The starting design is a 64-residue, three-helix minibinder directed at a bacterial flavodoxin-like domain-containing protein.

Target: MKTKIILTALTAMMITHDGLNAQTAKAPKKMLVAYFSHSGNTRTVAEQIREATGADIFEIEPAAAYPTNYQAVVDQAKKEVNSGFKPALKSKPENLGKYDIIFVGSPCWWYTIAPPVATFLSSYDLSGKTIAPFMTHEGSRMGHSEADIKKLCAGATLLPGLPVRGGSVQEAAPEVAKWLRRIGVIE

Starting design: QSFDLSDEEMERYYQEFKSEYDKLEKKYGEDNVSEEEEDKFYERMRKKLNIPNQESFIKFLFEI

Predicted complex (target, then binder):
């Protein structure tokens, strides 16, 4: 029997029935979607990734909530991004070390990742992990986020990121799936 | 809404902004672009891209 799961877990077609069961199967990669979301747009994309991959999911939440007033959050985010401020987070993920692939999601705030995501990335040793970034945006796409994530995650492998327009997140599942195939995470 | 970018306008804005941002970083070095230089850069880009107001420009840079 040849399924995509079997083919991706095996290096070649089965030689014998005995060989398939013991030596050619690989454990599935363990995956986490870690994201910060203010409006819910980034959460929508994170859930689409979880549905497509079966990953665990973790919401990055600052201990102190951002204001709901639009101009207030714009102004606070600008100050925080410009100063490199890393806000404290409400919680940490259980057993982060078990994951092979960590999807990292953020709205694009002032051309980069939001400060709570910077806190998350700087709080753990992610050496040897694979990081797949995704951003919600209204024109800046990935912004400067890939360079900033690479700097915070020395020793990790950074995959090409996915920019999703915030106004279109509800219809983004096909583009998410296309990206996941392009970066080799799903068939 | 009056400031929603078409796909073509969004792509043009992104490519021009990225090109100019990369030059700014090259000039000063990564992590050496001061807050003052970033603010000057943002105003130059708003004018260069002929973006009519700061609210539209902020929307380009900030996804809520």
């Amino acid at each position: 029997m040849k399924t995509k799961i079997i083919l991706t877990a095996l290096t070649a077609m089965m030689i014998t029935h005995d060989g398939l069961n013991a030596q050619t199967a690989k454990a599935p990669k363990k995956m986490l979607v870690a994201y910060f979301s203010h409006s819910g747009n980034t959460r929508t994309v994170a859930e689409q990734i979880r549905e497509a991959t079966g990953a665990d999911i973790f919401e990055i939440e600052p201990a102190a909530a951002y204001p709901t007033n639009y101009q207030a959050v714009v102004d606070q985010a600008k100050k925080e991004v410009n100063s490199g401020f890393k806000p404290a987070l409400k919680s940490k993920p259980e057993n982060l070390g078990k994951y092979d692939i960590i999807f990292v999601g953020s709205p694009c705030w002032w051309y980069t990742i939001a400060p709570p995501v910077a806190t998350f990335l700087s709080s753990y040793d992610l050496s040897g992990k694979t990081i797949a970034p995704f951003m919600t945006h209204e024109g800046s796409r990935m912004g400067h986020s890939e360079a900033d994530i690479k700097k915070l995650c020395a020793g990790a492998t950074l995959l090409p990121g996915l920019p999703v327009r915030g106004g279109s997140v509800q219809e983004a599942a096909p583009e998410v799936a296309k990206w996941l195939r392009r970066i080799g995470v799903i068939e | 809404q009056s400031f929603d970018l078409s796909d073509e306008e969004m792509e043009r804005y992104y490519q021009e902004f990225k090109s100019e941002y990369d030059k700014l970083e090259k000039k000063y070095g990564e992590d050496n672009v001061s807050e003052e230089e970033e603010d000057k850069f943002y105003e130059r880009m708003r004018k260069k891209l002929n973006i009519p107001n700061q609210e539209s420009f902020i929307k380009f840079l900030f996804e809520i």

Binder helix 1 lies along target Y111, S140, R141 and H144, while helix 2 meets target K78, N82 and W110. The binder's last residues, F60 to I64, form backbone hydrogen bonds with target S39, C108 to Y111, and S140. All structures and outcomes here are computed, with no binding measured experimentally. Each variant edits the incumbent, the best design so far.

## Variant 1

M10L+F17L+E38Q+D39E alters both long helices. Binder M10 rests against target E138, G139 and R165, F17 against target Y111, and E38 grazes target N82, while D39 pairs with target K78. Predicted affinity decreases. The salt bridge survives and Q38 meets N82 more fully, but L10 makes only light contact. Replacing the ring beside Y111 may be costly, although L17 still touches it.

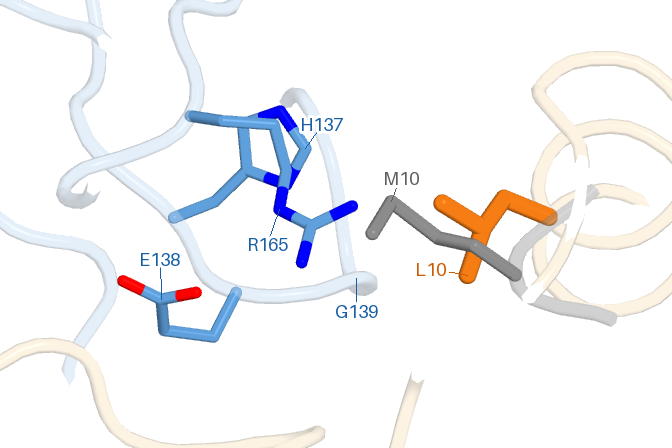
M10L near target E138, G139 and R165, with the old side chain gray, the new one orange and target residues blue. These views use one predicted model apiece and draw its polar contacts as dashes; the text follows the consensus of the predictions, so the two can differ.

## Variant 2

F62L+E63I edits the tail. Binder F62 sits among target V73, V74, A77, W109 and W110, and E63 hydrogen-bonds to target N41 and T136. Predicted affinity falls sharply, and the variant cannot be placed reliably. Losing the ring and the carboxylate together probably weakens the tail's anchorage.

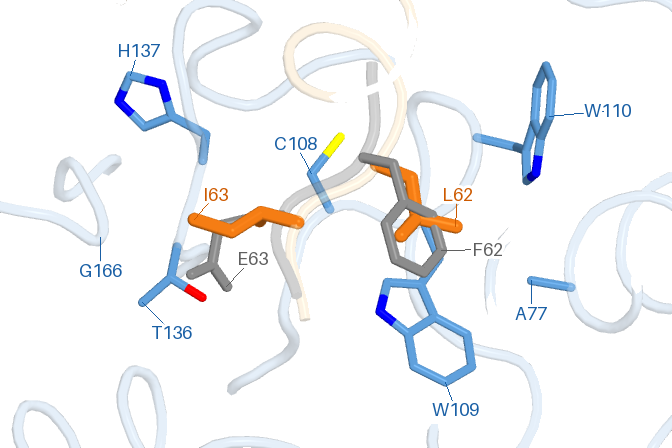
F62L and E63I near target A77, W109, W110 and T136.

## Variant 3

In K59R+L61T, binder K59 initially brushes target Y70 and E138, and L61 lies against target W110 and Y111. The variant comes out behind in the prediction. R59 remains marginal. T61 keeps the backbone hydrogen bonds but loses the packing against Y111, suggesting that threonine is too short or polar here.

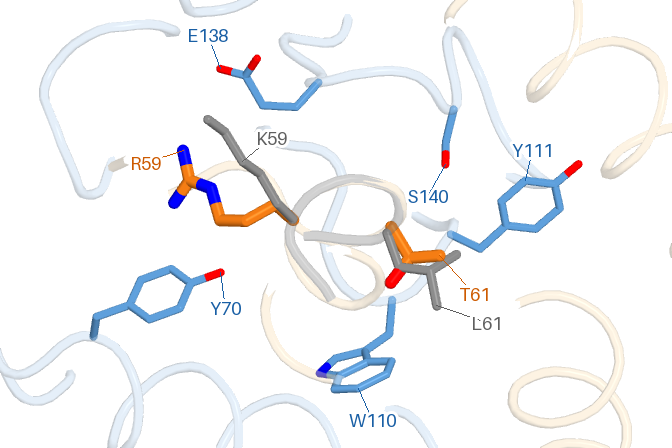
K59R and L61T with target Y70, W110, Y111 and E138.

## Variant 4

Y21N+E35K+Y42G+I64Y replaces binder residues touching target Y111 and H144 (Y21), N82 (E35), W110 (Y42), and H38, S39 and Y70 (I64). The calculation disfavors it. N21, K35 and G42 disengage, the binder repositions, and its E11 loses a salt bridge to target R141. Y64 adds target V73 and the T68 backbone, but the losses apparently outweigh any benefit.

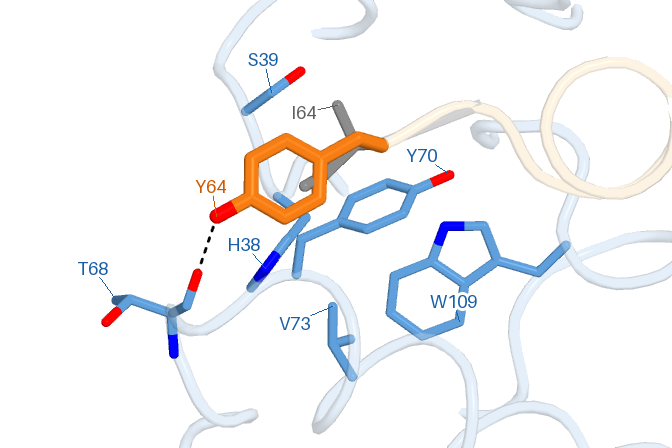
I64Y beside target H38, S39, T68, Y70 and V73.

## Variant 5

F17I+Y42A+K59M+F60Y changes the marginal binder K59 and three rings: F17 at target Y111, Y42 at target W110, and F60 at target G139 and S140. It is far inferior by the score. I17 retains its contact and Y60 adds a hydrogen bond to the G139 backbone. However, A42 leaves W110 and binder Y21 leaves Y111, so lost aromatic packing is a plausible cause.

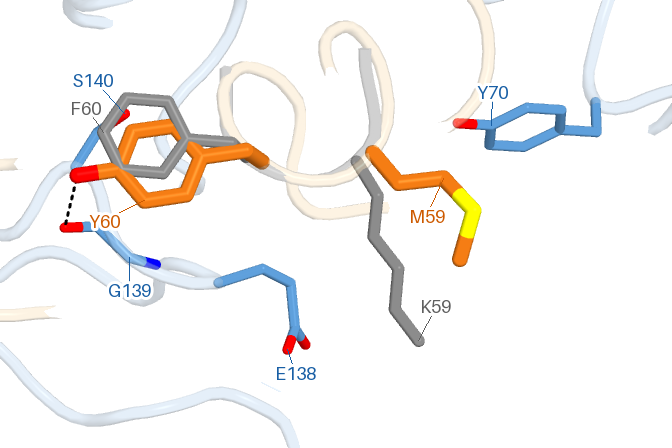
F60Y and K59M near target Y70, E138, G139 and S140.

## Variant 6

Y14F+Y42F removes hydroxyls from binder Y14, which contacts target S140 and R141, and Y42, which contacts target W110. Predicted affinity is essentially unchanged. Both rings keep their partners and F42 adds target Y111, suggesting that the rings matter more than the hydroxyls.

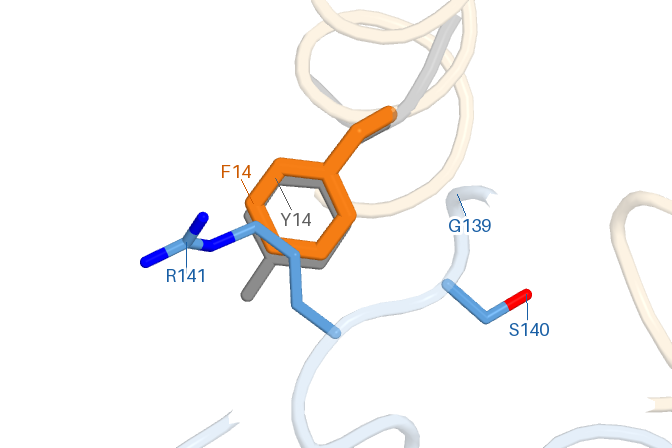
Y14F beside target G139, S140 and R141.

## Variant 7

M10Q+F17M+D31E+I64A revisits binder M10 (near target G139), F17 (target Y111) and I64 (target H38, S39 and Y70), and lengthens D31, which pairs with target K151. Predicted affinity falls. Q10 hydrogen-bonds to the target S140 backbone, but A64 loses packing against H38 and S39. The binder moves, and its salt bridges to target K151 and R141 break, which probably contributes.

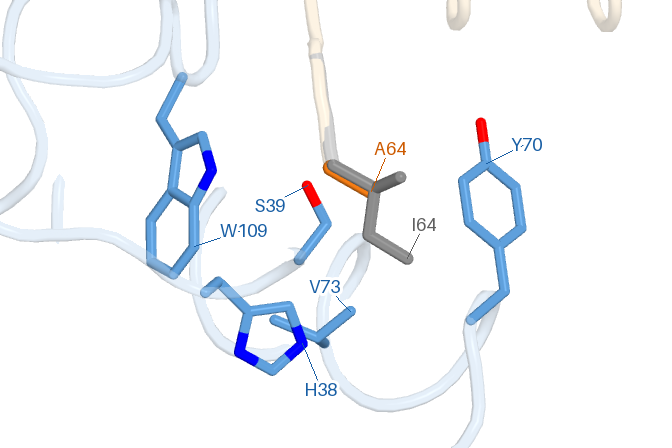
I64A near target H38, S39 and Y70.

## Variant 8

K18I+E63I replaces binder K18, which skims target Y111, and E63, the hydrogen-bond partner of target N41 and T136. The calculation strongly disfavors it. I18 makes no lasting contact, and the binder settles differently. I63 keeps its backbone bonds and touches target P107, C108 and T136 to E138, but cannot form side-chain hydrogen bonds, a likely reason for the loss.

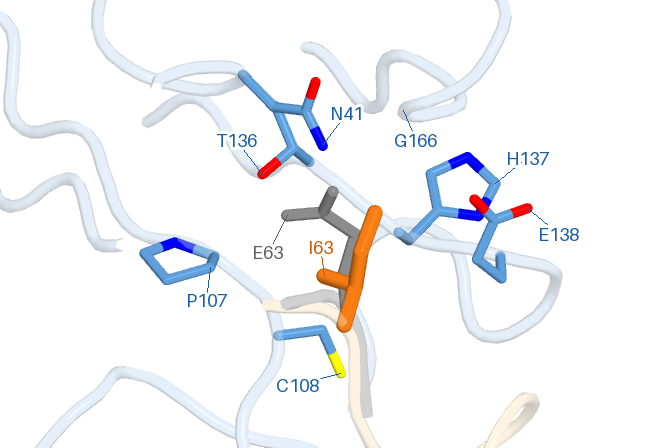
E63I among target N41, P107, T136, H137 and E138.

## Variant 9

E25F+D39G+F62W+E63M edits binder E25, hydrogen-bonded to target H144, D39, paired with target K78, and the F62 and E63 tail contacts. The variant comes out far behind in the prediction, with no dependable binding arrangement. Removing three carboxylates while enlarging the ring at 62 offers several possible causes that cannot be separated.

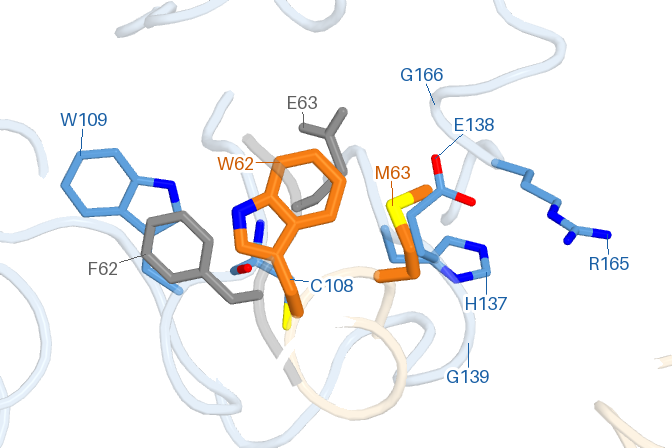
F62W and E63M, superimposed on the earlier design's pose, near target C108, W109, H137 and E138.

## Variant 10

Y42S+I58W+F62W+E63H changes binder Y42, I58 and F62, which all touch target W110, along with E63 at target N41 and T136. Predicted affinity decreases steeply. Both tryptophans add target Y70, and H63 hydrogen-bonds to N41 and target E138. Yet S42 disengages, the T136 hydrogen bond disappears, and binder F60 loses its backbone bond to target S140. The bulkier tail may fit poorly.

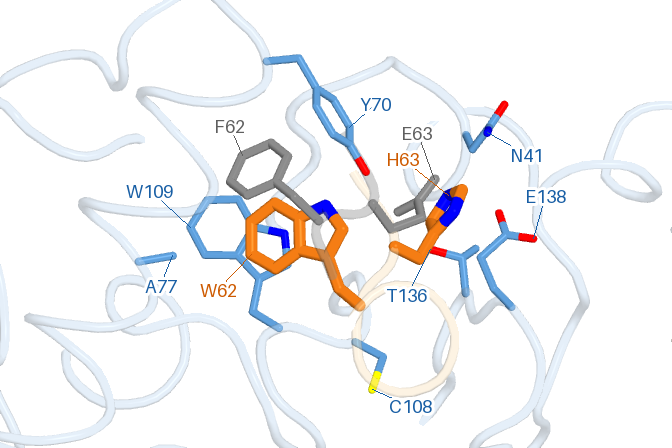
F62W and E63H with target N41, Y70, W109, T136 and E138.

## Variant 11

M10L+E38Y+E55K+I58A edits binder M10 (near target G139), E38 (grazing target N82), the unengaged E55, and I58 (against target V74 and W110). Predicted affinity increases, making this the incumbent. Y38 lies against N82, which now also hydrogen-bonds to binder Y42. K55 brushes target Q71, A58 retains only W110, and L10 touches lightly. Better engagement of N82 may explain the gain, though no edit is isolated.

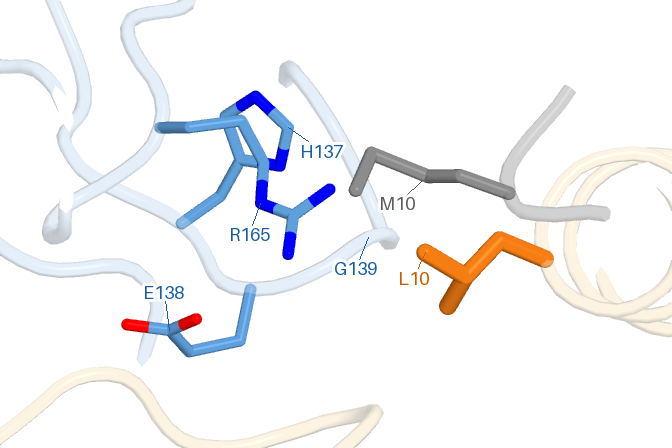
M10L near target H137, E138, G139 and R165.

## Variant 12

K18D+E30Q+F60Y+F62Y alters binder K18 and E30, which skim target Y111 and K151 respectively, F60 at target G139 and S140, and F62 in its hydrophobic pocket. Predicted affinity falls markedly. D18 and Q30 gain hydrogen bonds, but Y60 loses its backbone bond to S140, Y62 loses target V73 and W110, and the salt bridge to target R141 breaks. The added hydroxyls may disturb the tail's fit.

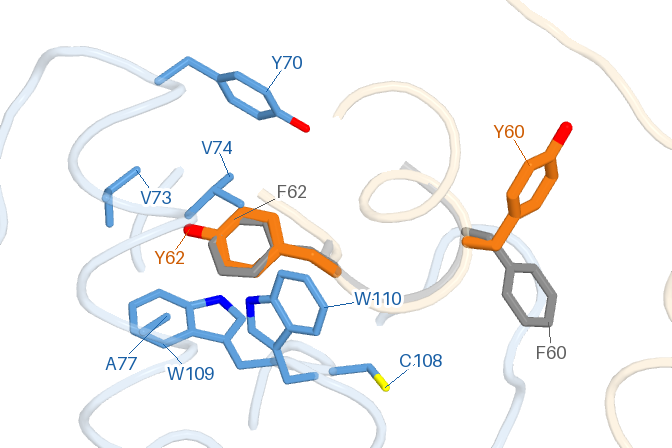
F60Y and F62Y with target Y70, V73, V74, W109 and W110.

## Variant 13

E11D+K18S+E63D+I64Y shortens binder E11 (paired with target R141), K18 (near target Y111) and E63 (bonded to target N41 and T136), and enlarges I64 (at target H38, S39 and Y70). It is about level by the score, so the incumbent stays. Both aspartates preserve those polar interactions, suggesting that the carboxylate matters more than its reach. Y64 again adds target V73 and T68, while binder L61 loses its backbone bond to Y111, so gains and losses may cancel.

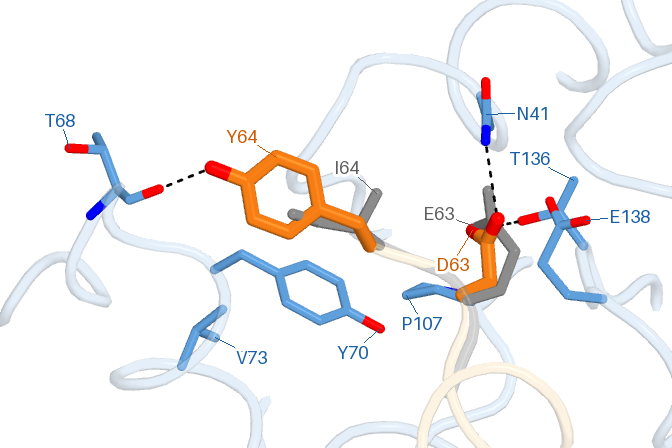
E63D and I64Y with target N41, T68, Y70, V73 and T136.

## Variant 14

V33I+I64Y combines an edit at binder V33, a loop residue without stable target contact, with one at I64, beside target H38, S39 and Y70. The variant is favored by the calculation and becomes the incumbent. Y64 keeps those neighbors, reaches target V73 and hydrogen-bonds to the target T68 backbone. This is a plausible source of the gain, although I33 now brushes target N82 and binder E35 meets target S83.

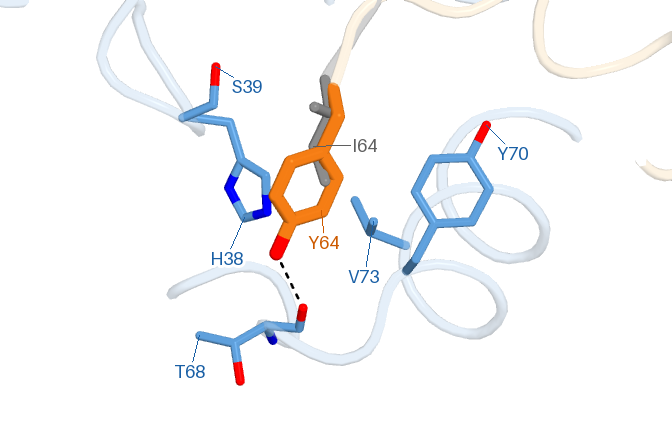
I64Y with target H38, S39, T68, Y70 and V73.

## Variant 15

Y13F+E25V+E37Q+R44Y edits binder E25, hydrogen-bonded to target H144, and three residues with no persistent target contact. Predicted affinity rises, and these edits are retained. V25 only grazes H144, but binder E30 takes over the hydrogen bond. F13 brushes target S140, while Q37 and Y44 remain unengaged. The contacts do not clearly explain the gain.

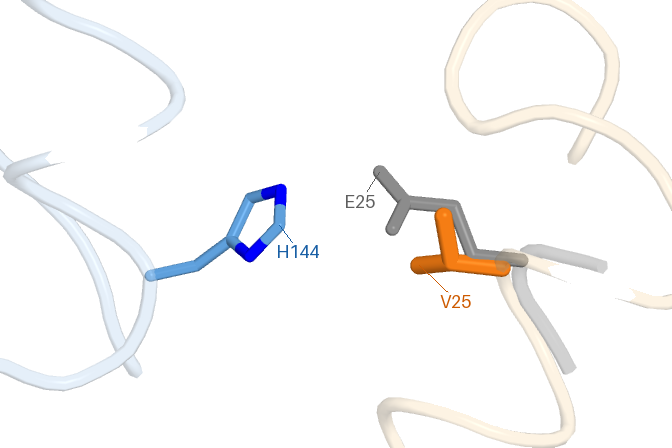
E25V beside target H144.

## The resulting design

Variant 15 is the best overall, far superior to the start by the score and with a confidently predicted interface. It carries M10L+Y13F+E25V+V33I+E37Q+E38Y+R44Y+E55K+I58A+I64Y.

Final design: QSFDLSDEELERFYQEFKSEYDKLVKKYGEDNISEEQYDKFYEYMRKKLNIPNQKSFAKFLFEY

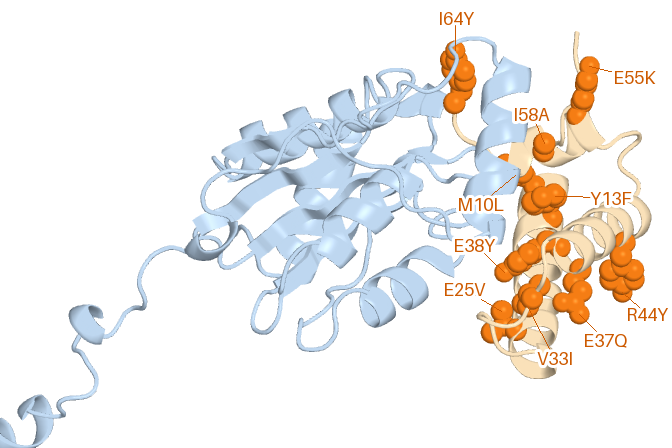
The final complex, with the target pale blue, the binder pale orange and side chains differing from the start as orange spheres.

## What the predictions favor

The predictions favor a binder tail held by backbone hydrogen bonds and closely fitted side chains. These are phenylalanine at 60, leucine at 61 against target W110 and Y111, phenylalanine at 62 in the target's hydrophobic pocket, and glutamate or aspartate at 63 for target N41 and T136. Tyrosine at 64 extends the contact to target T68 and V73.

On the helices, they favor rings at binder 14, 17, 21 and 42, facing target R141, Y111, H144 and W110, with tyrosine at 38 beside target N82. Acidic residues at binder 11, 31 and 39 complement target R141, K151 and K78.

The calculation argues against replacing F17 or F62, putting tyrosine at 60, removing the carboxylate at 63, or placing small residues at 42. Because every variant combines edits, these preferences are inferred from patterns across variants.